# Changing a minibinder against a Rhodococcus nuclear transport factor 2 family protein

The target is a nuclear transport factor 2 family protein from Rhodococcus.

Target sequence: MNPDVTTLIQGELDDMYDAFQHRDWERFNVHLDPSVTAWETHLPEMIDGQAELDALRASRPAPARLSDFGASALKVDSWGDTALARYLLIGIDAATAIERRSRVTEAFRWNGTRWVIVHRHSERLQPVPSA

Starting binder sequence: SEEEKDRLLDEVIAQAERLLASGSPSLEDLQDVALRAEEVLGDEEVDQASAVRAEAVEEPPPKNKQESAVVALKAVLPFLKEKREERRRERRR

This is the structural model for those sequences.
């Protein structure tokens, strides 16, 4: 069976966000193109390149611990070796029990082995109480 | 307006202090004040408060979500008070 692009990209995101939760940055970075760019809600300037991302991660506060963290409601369109993924990134803050949510848009490219992220745009939404 | 932001900030601080003094605040009340605190602070201050809490060692550790939320509220309260002082300094200019 040959999984479709949506299934493949869901798998890449699942692994990437698991790596994030374990602070396994080497494994996390496998999912990024070395020239990746990113817009993050809390940062005014675009992150440009994997080296800049690594530096920012090292210089900023440790991220909150989240449970049930991952991409949901994933929608993917693809054109050859290019894909556009849109999803909600959702997790439960372990300390406060509030649900943190972000809208994420990511452009992917097939690199011959896996789909990797070339651009990310993330927008934090207002958190809500968790059930 | 700036006046509404100041009023909301004062209300959130008072709510936080009341809950911390109460002895057994409900999880719902703790979640409400946490959400209001994030509204008046901002992503950077929220991230800093979360990092302070994540680095803290609690003995004994929290037993449940309610106790964990109390610890989180204690961690964010100084950030709320500093923001109030910053806004008071700005008005004195």
């Amino acid at each position: 069976m040959n999984p479709d692009v949506t299934t493949l990209i869901q798998g890449e995101l699942d692994d990437m966000y698991d790596a994030f939760q374990h602070r396994d940055w080497e494994r996390f970075n496998v999912h990024l193109d070395p020239s990746v760019t990113a817009w993050e809600t809390h940062l005014p300037e675009m992150i440009d390149g994997q080296a800049e991302l690594d530096a920012l991660r090292a210089s900023r506060p440790a991220p909150a611990r989240l449970s049930d963290f991952g991409a949901s409601a994933l929608k993917v369109d693809s054109w050859g070796d290019t894909a556009l993924a849109r999803y909600l990134l959702i997790g439960i803050d372990a300390a406060t029990a509030i649900e943190r949510r972000s809208r994420v848009t990511e452009a992917f490219r097939w690199n011959g082995t896996r789909w990797v992220i070339v651009h990310r745009h993330s927008e934090r939404l207002q958190p809500v109480p968790s059930a | 307006s700036e006046e509404e932001k100041d009023r909301l900030l004062d209300e959130v601080i008072a709510q936080a202090e009341r809950l911390l003094a109460s002895g057994s605040p409900s999880l719902e009340d703790l979640q409400d004040v946490a959400l209001r605190a994030e509204e008046v602070l901002g992503d950077e201050e929220v991230d800093q408060a979360s990092a302070v809490r994540a680095e803290a060692v609690e003995e004994p550790p929290p037993k449940n979500k309610q106790e964990s939320a109390v610890v989180a509220l204690k961690a964010v309260l100084p950030f709320l008070k500093e923001k109030r002082e910053e806004r008071r300094r700005e008005r004195r200019r």

All structures and binding effects described here were computed, not measured.

## 1. E38S

With E38S in place, the binder was predicted to bind much worse. In the parent, the starting design, E38 on helix 2 formed a salt bridge with target R100. Serine is short and uncharged, so it probably could not replace that pairing, and no reliable binding pose emerged.

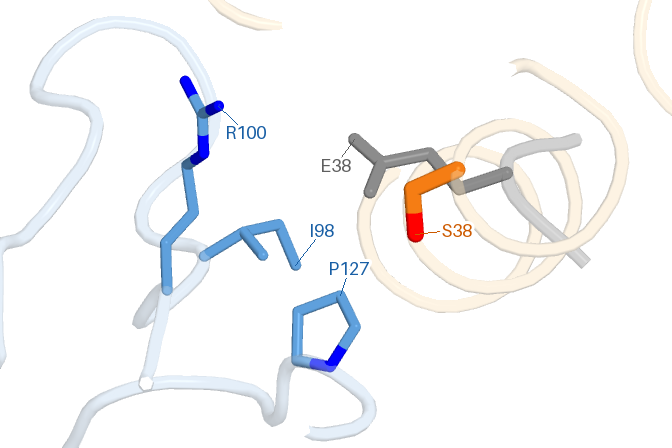
E38S near target I98, R100 and P127, with the old side chain gray, the new one orange and target residues blue. The close-ups each come from a single predicted structure, whose polar contacts are dashed; the discussion ignores those that don't recur across predictions.

## 2. A69S

Versus the parent, A69S bound worse in the prediction. The backbone of A69, on helix 4, had hydrogen-bonded to that of target A95, whereas the variant's placement was uncertain. Serine keeps the same backbone groups, so its added hydroxyl may have disturbed this close approach.

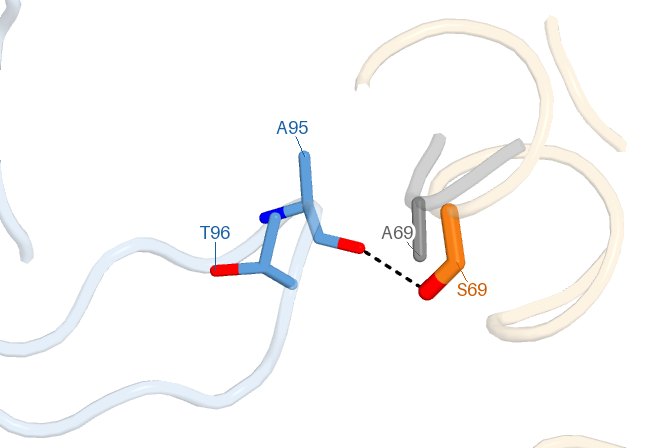
A69S beside target A95 and T96.

## 3. Q31D

The predicted result of Q31D was far poorer binding. Q31, on helix 2, had hydrogen-bonded to the backbone of target A97 and rested against I98. Aspartate is shorter and cannot donate a hydrogen bond as an amide can, which may explain why no convincing complex formed.

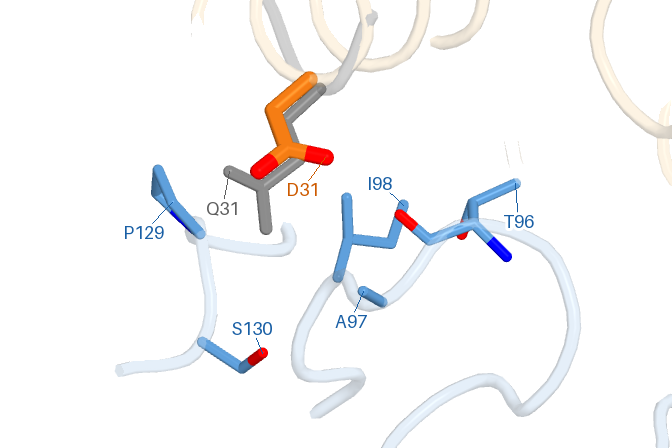
Q31D laid onto the parent's pose, near target T96, A97, I98, P129 and S130.

## 4. R53F

As for R53F, the binder ended up with weaker predicted binding. Phenylalanine at this helix 3 position kept arginine's contact with target A95 but lost its salt bridge to D93. Elsewhere, binder Q31 reached target P129, and binder K65 hydrogen-bonded to the backbone of A131. A bulky, nonpolar ring may have been a poor match for a site beside a charged group.

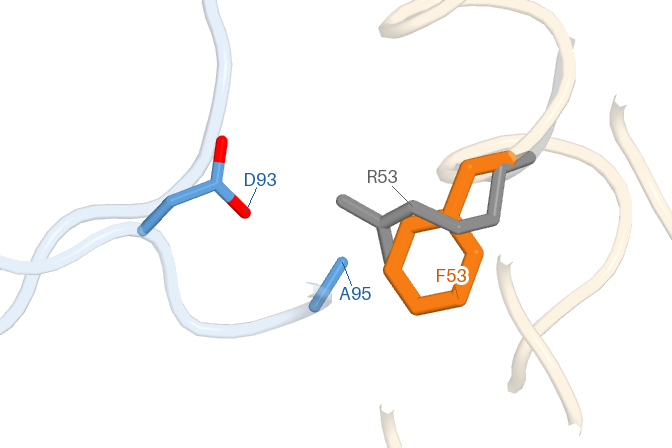
R53F beside target D93 and A95.

## 5. E38K

Incorporating E38K sharply reduced predicted affinity and left no dependable pose. Lysine put a positive charge where glutamate had paired with target R100. Together with the serine result, this suggested a need for negative charge here.

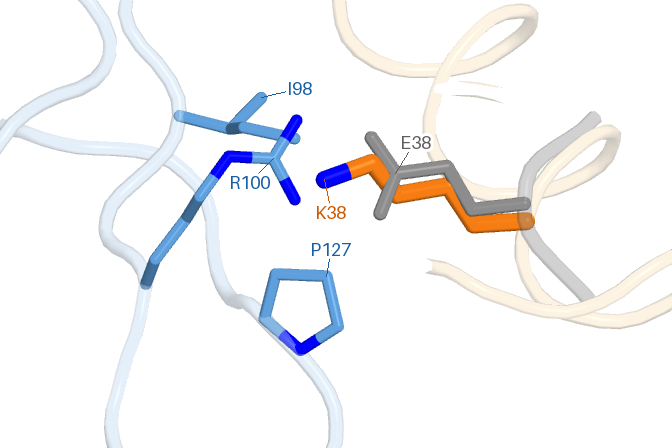
E38K laid onto the parent's pose, near target I98, R100 and P127.

## 6. Q31R

Carrying Q31R, the binder was expected to bind much worse, and its position on the target became uncertain. Arginine can donate hydrogen bonds, but it is longer than glutamine and charged. The site by target A97 and I98 appeared to prefer a mid-sized neutral amide to either charged replacement.

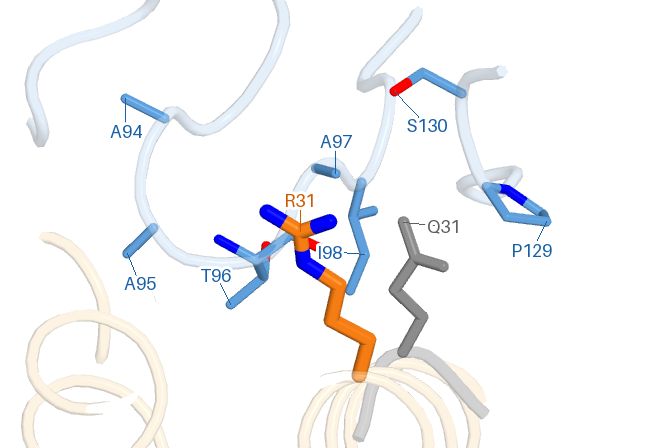
Q31R near target A94–I98, P129 and S130.

## 7. L35I

Against the parent, L35I was predicted to bind about equally well and was not kept. On helix 2, isoleucine touched the same target residues as leucine: I98, P127, V128 and P129. Binder A51 lost contact with target P61, but the nonpolar patch at position 35 seemed to accept either shape.

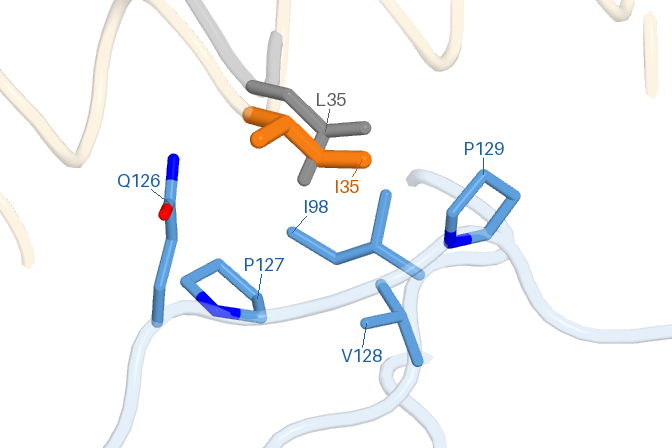
L35I beside target I98 and Q126–P129.

## 8. Q48M

For Q48M, the computed verdict was poorer binding. Glutamine on helix 3 had only grazed target P61, and methionine settled against it. Binder Q31 and K65 also gained hydrogen bonds to the target backbone. However, binder L35 lost target V128, D43 stopped packing against R124, and E44 lost its salt bridge to R60. These losses may have outweighed the local gain.

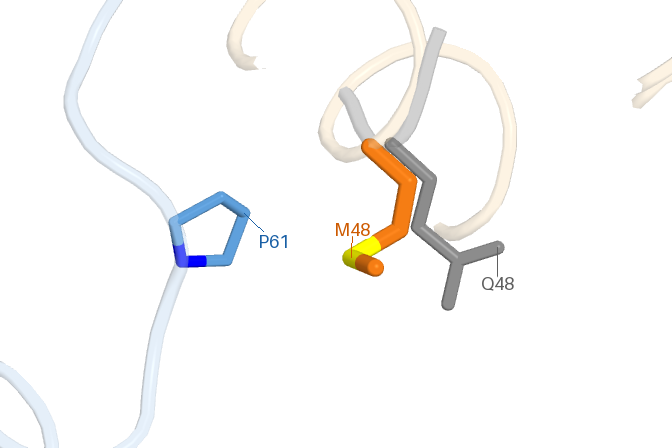
Q48M beside target P61.

## 9. L35A

With L35A, the binder ended up far weaker in the prediction, with no trustworthy pose. Alanine's methyl group probably could not cover target I98 and P127–P129 as leucine and isoleucine had. Nonpolar bulk seemed to matter more here than exact branching.

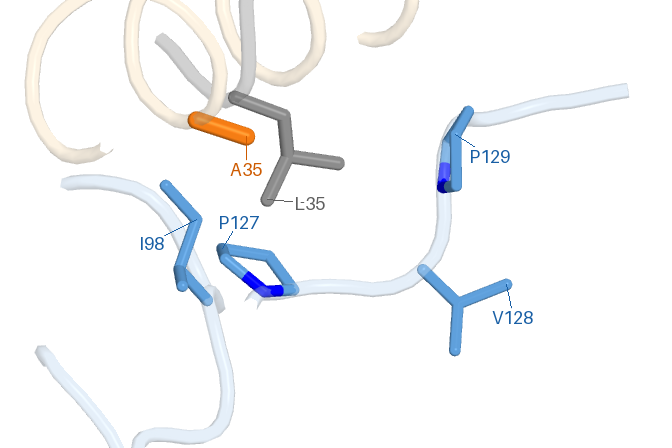
L35A near target I98, P127, V128 and P129.

## 10. V52I

Introducing V52I raised predicted affinity, and this design became the parent. Neither side chain at this helix 3 position made steady contact with the target. Binder D43 gained a backbone hydrogen bond with target R124, while binder R53 gained contact with T96 and lost its D93 salt bridge. The extra carbon may have adjusted how the helix sat, though the contacts gave no clear explanation.

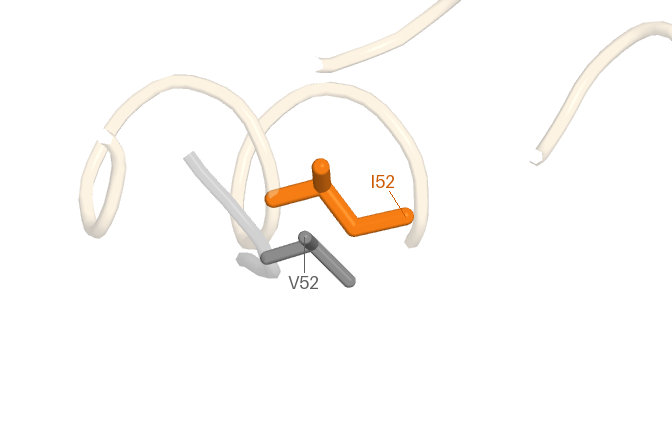
V52I, with no target residue close enough to be drawn.

## 11. K65E

With K65E in place, modelled binding was much worse and no reliable pose was found. K65, on helix 4, had lain against target A97. Glutamate shortens the hydrocarbon stretch available for that packing and reverses the charge, and either could have been responsible.

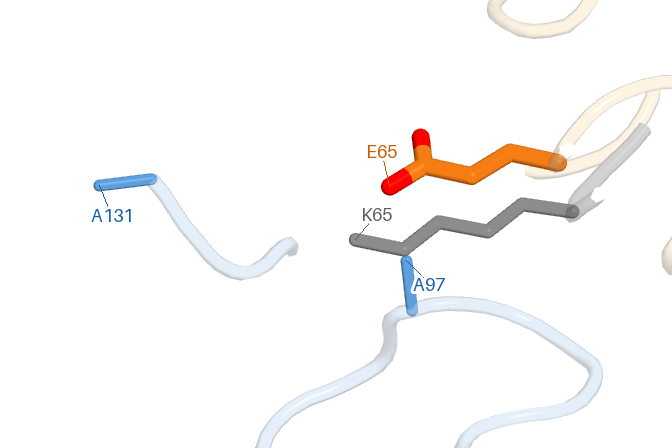
K65E near target A97 and A131.

## 12. A69M

Relative to the parent, A69M was predicted to bind far worse. Alanine had only brushed target A95 in this parent, whereas methionine pressed against T96. Binder Q31 traded target I98 for T96 and P129, and binder S50 gained a hydrogen bond to R100. Meanwhile, binder D43 lost its salt bridge with target R124, and S68 its hydrogen bond to the A95 backbone. As with serine, a side chain larger than alanine may have crowded this target loop.

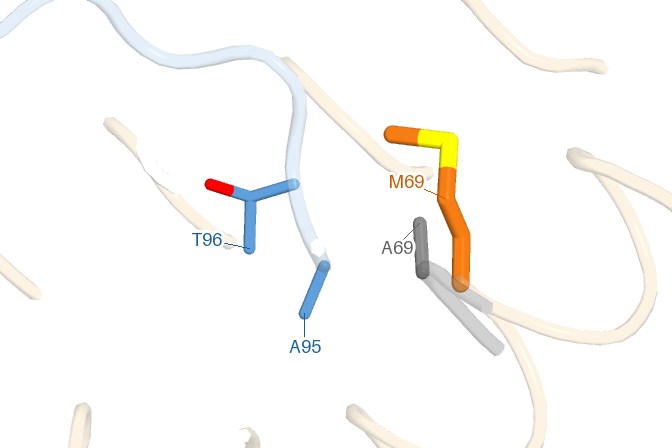
A69M beside target A95 and T96.

## 13. A72R

The prediction for A72R came down to poorer binding. Alanine on helix 4 had touched target A95. Arginine kept that contact, added T96 and formed a salt bridge with D93, but brought its positive charge close to target R100. Binder Q31 shifted from the target's A97 backbone to T96 and P129, and Q48 met P61, while binder A34 lost target T96 and L35 lost V128. Repulsion and displacement plausibly cost more than the salt bridge returned.

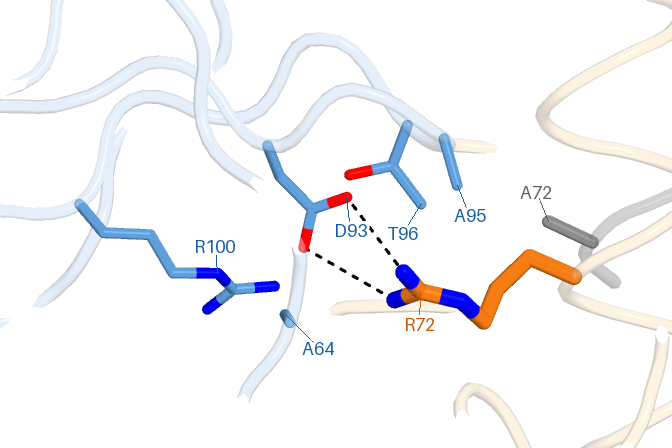
A72R among target A64, D93, A95, T96 and R100.

## 14. V12I

As for V12I, the binder ended up with stronger predicted binding, and the change was carried forward alongside V52I. Position 12, on helix 1, had no steady target contact before or after. Binder Q31 exchanged target I98 for P129, A34 left T96, and D43 lost its backbone hydrogen bond with R124. These shifts did not explain the gain; better packing within the binder was one possibility.

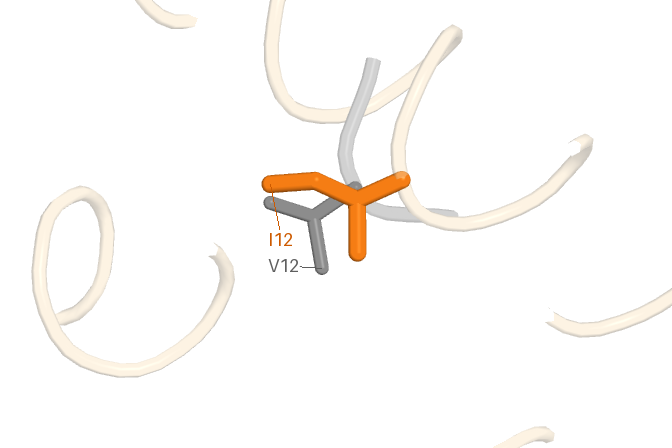
V12I, with no target residue near enough to be shown.

## 15. R53Q

Incorporating R53Q boosted predicted affinity, making this design the parent. Binder R53, no longer paired with target D93, had been lying against A95 and T96 with its charge near R100. Glutamine only skimmed A95 and T96. Binder S50 gained a hydrogen bond to target R100, and Q31 regained I98. Relief of repulsion was a likely cause. Phenylalanine had also removed the charge, but it was bulky and nonpolar, and had replaced an arginine that still held a salt bridge.

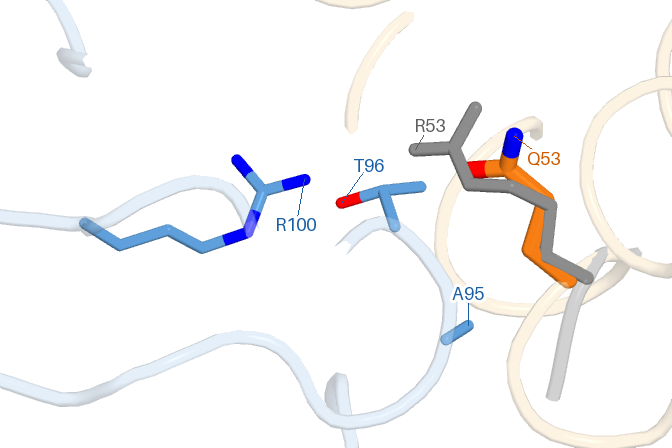
R53Q near target A95, T96 and R100.

## 16. A72R

On this parent, A72R gave much worse predicted binding. Arginine again extended alanine's contact with target A95 to T96 and bridged to D93, while approaching R100. Binder Q31 again switched from the target's A97 backbone to T96, and L35 lost V128. Binder D47 and Q48 met target P61, but D47 lost its salt bridge with R60. With R53 gone, a large cation here still appeared to unsettle the interface.

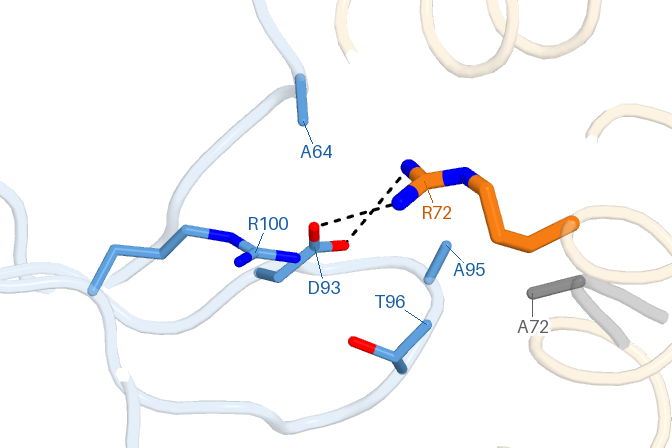
A72R near target A64, D93, A95, T96 and R100.

## The best design and what the target favors

Design 15, carrying V12I, V52I and R53Q, was the best overall and was predicted to bind far better than the start, with a confidently modelled interface.

Final binder sequence: SEEEKDRLLDEIIAQAERLLASGSPSLEDLQDVALRAEEVLGDEEVDQASAIQAEAVEEPPPKNKQESAVVALKAVLPFLKEKREERRRERRR

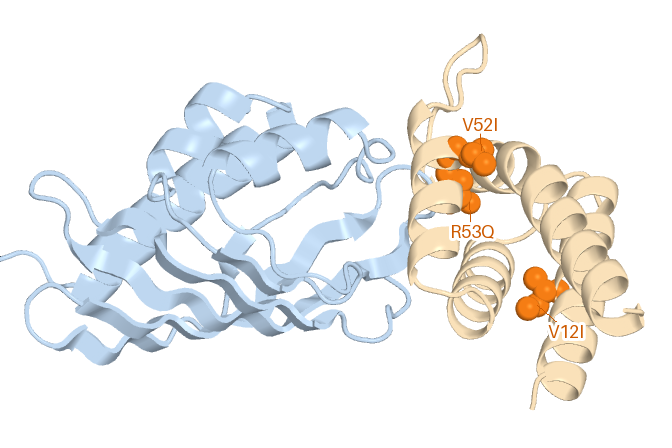
The final complex, with the target pale blue, the binder pale orange and side chains that differ from the start as orange spheres.

The predictions favored three features on binder helix 2: a neutral amide at 31 to hydrogen-bond with the target backbone at A97 and S130, leucine or isoleucine at 35 to cover target I98 and P127–P129, and glutamate at 38 to pair with target R100.

On helix 4, they favored alanines at 69 and 72 against target A95, and lysine over glutamate at 65, beside target A97 and A131. On helix 3, they favored glutamine at 48 and 53. Binder D47 also paired with target R60 and R124, S50 hydrogen-bonded to R100, and helix 4's S68 bonded to the A94 and A95 backbone, although those positions were never varied. Away from the interface, isoleucine was preferred to valine at 12 and 52.

The predictions argued against charge at binder position 31, a small side chain at 35, larger ones at 69 and 72, an aromatic ring at 53, and positive charge near target R100. New local contacts tended not to pay when established ones were lost elsewhere.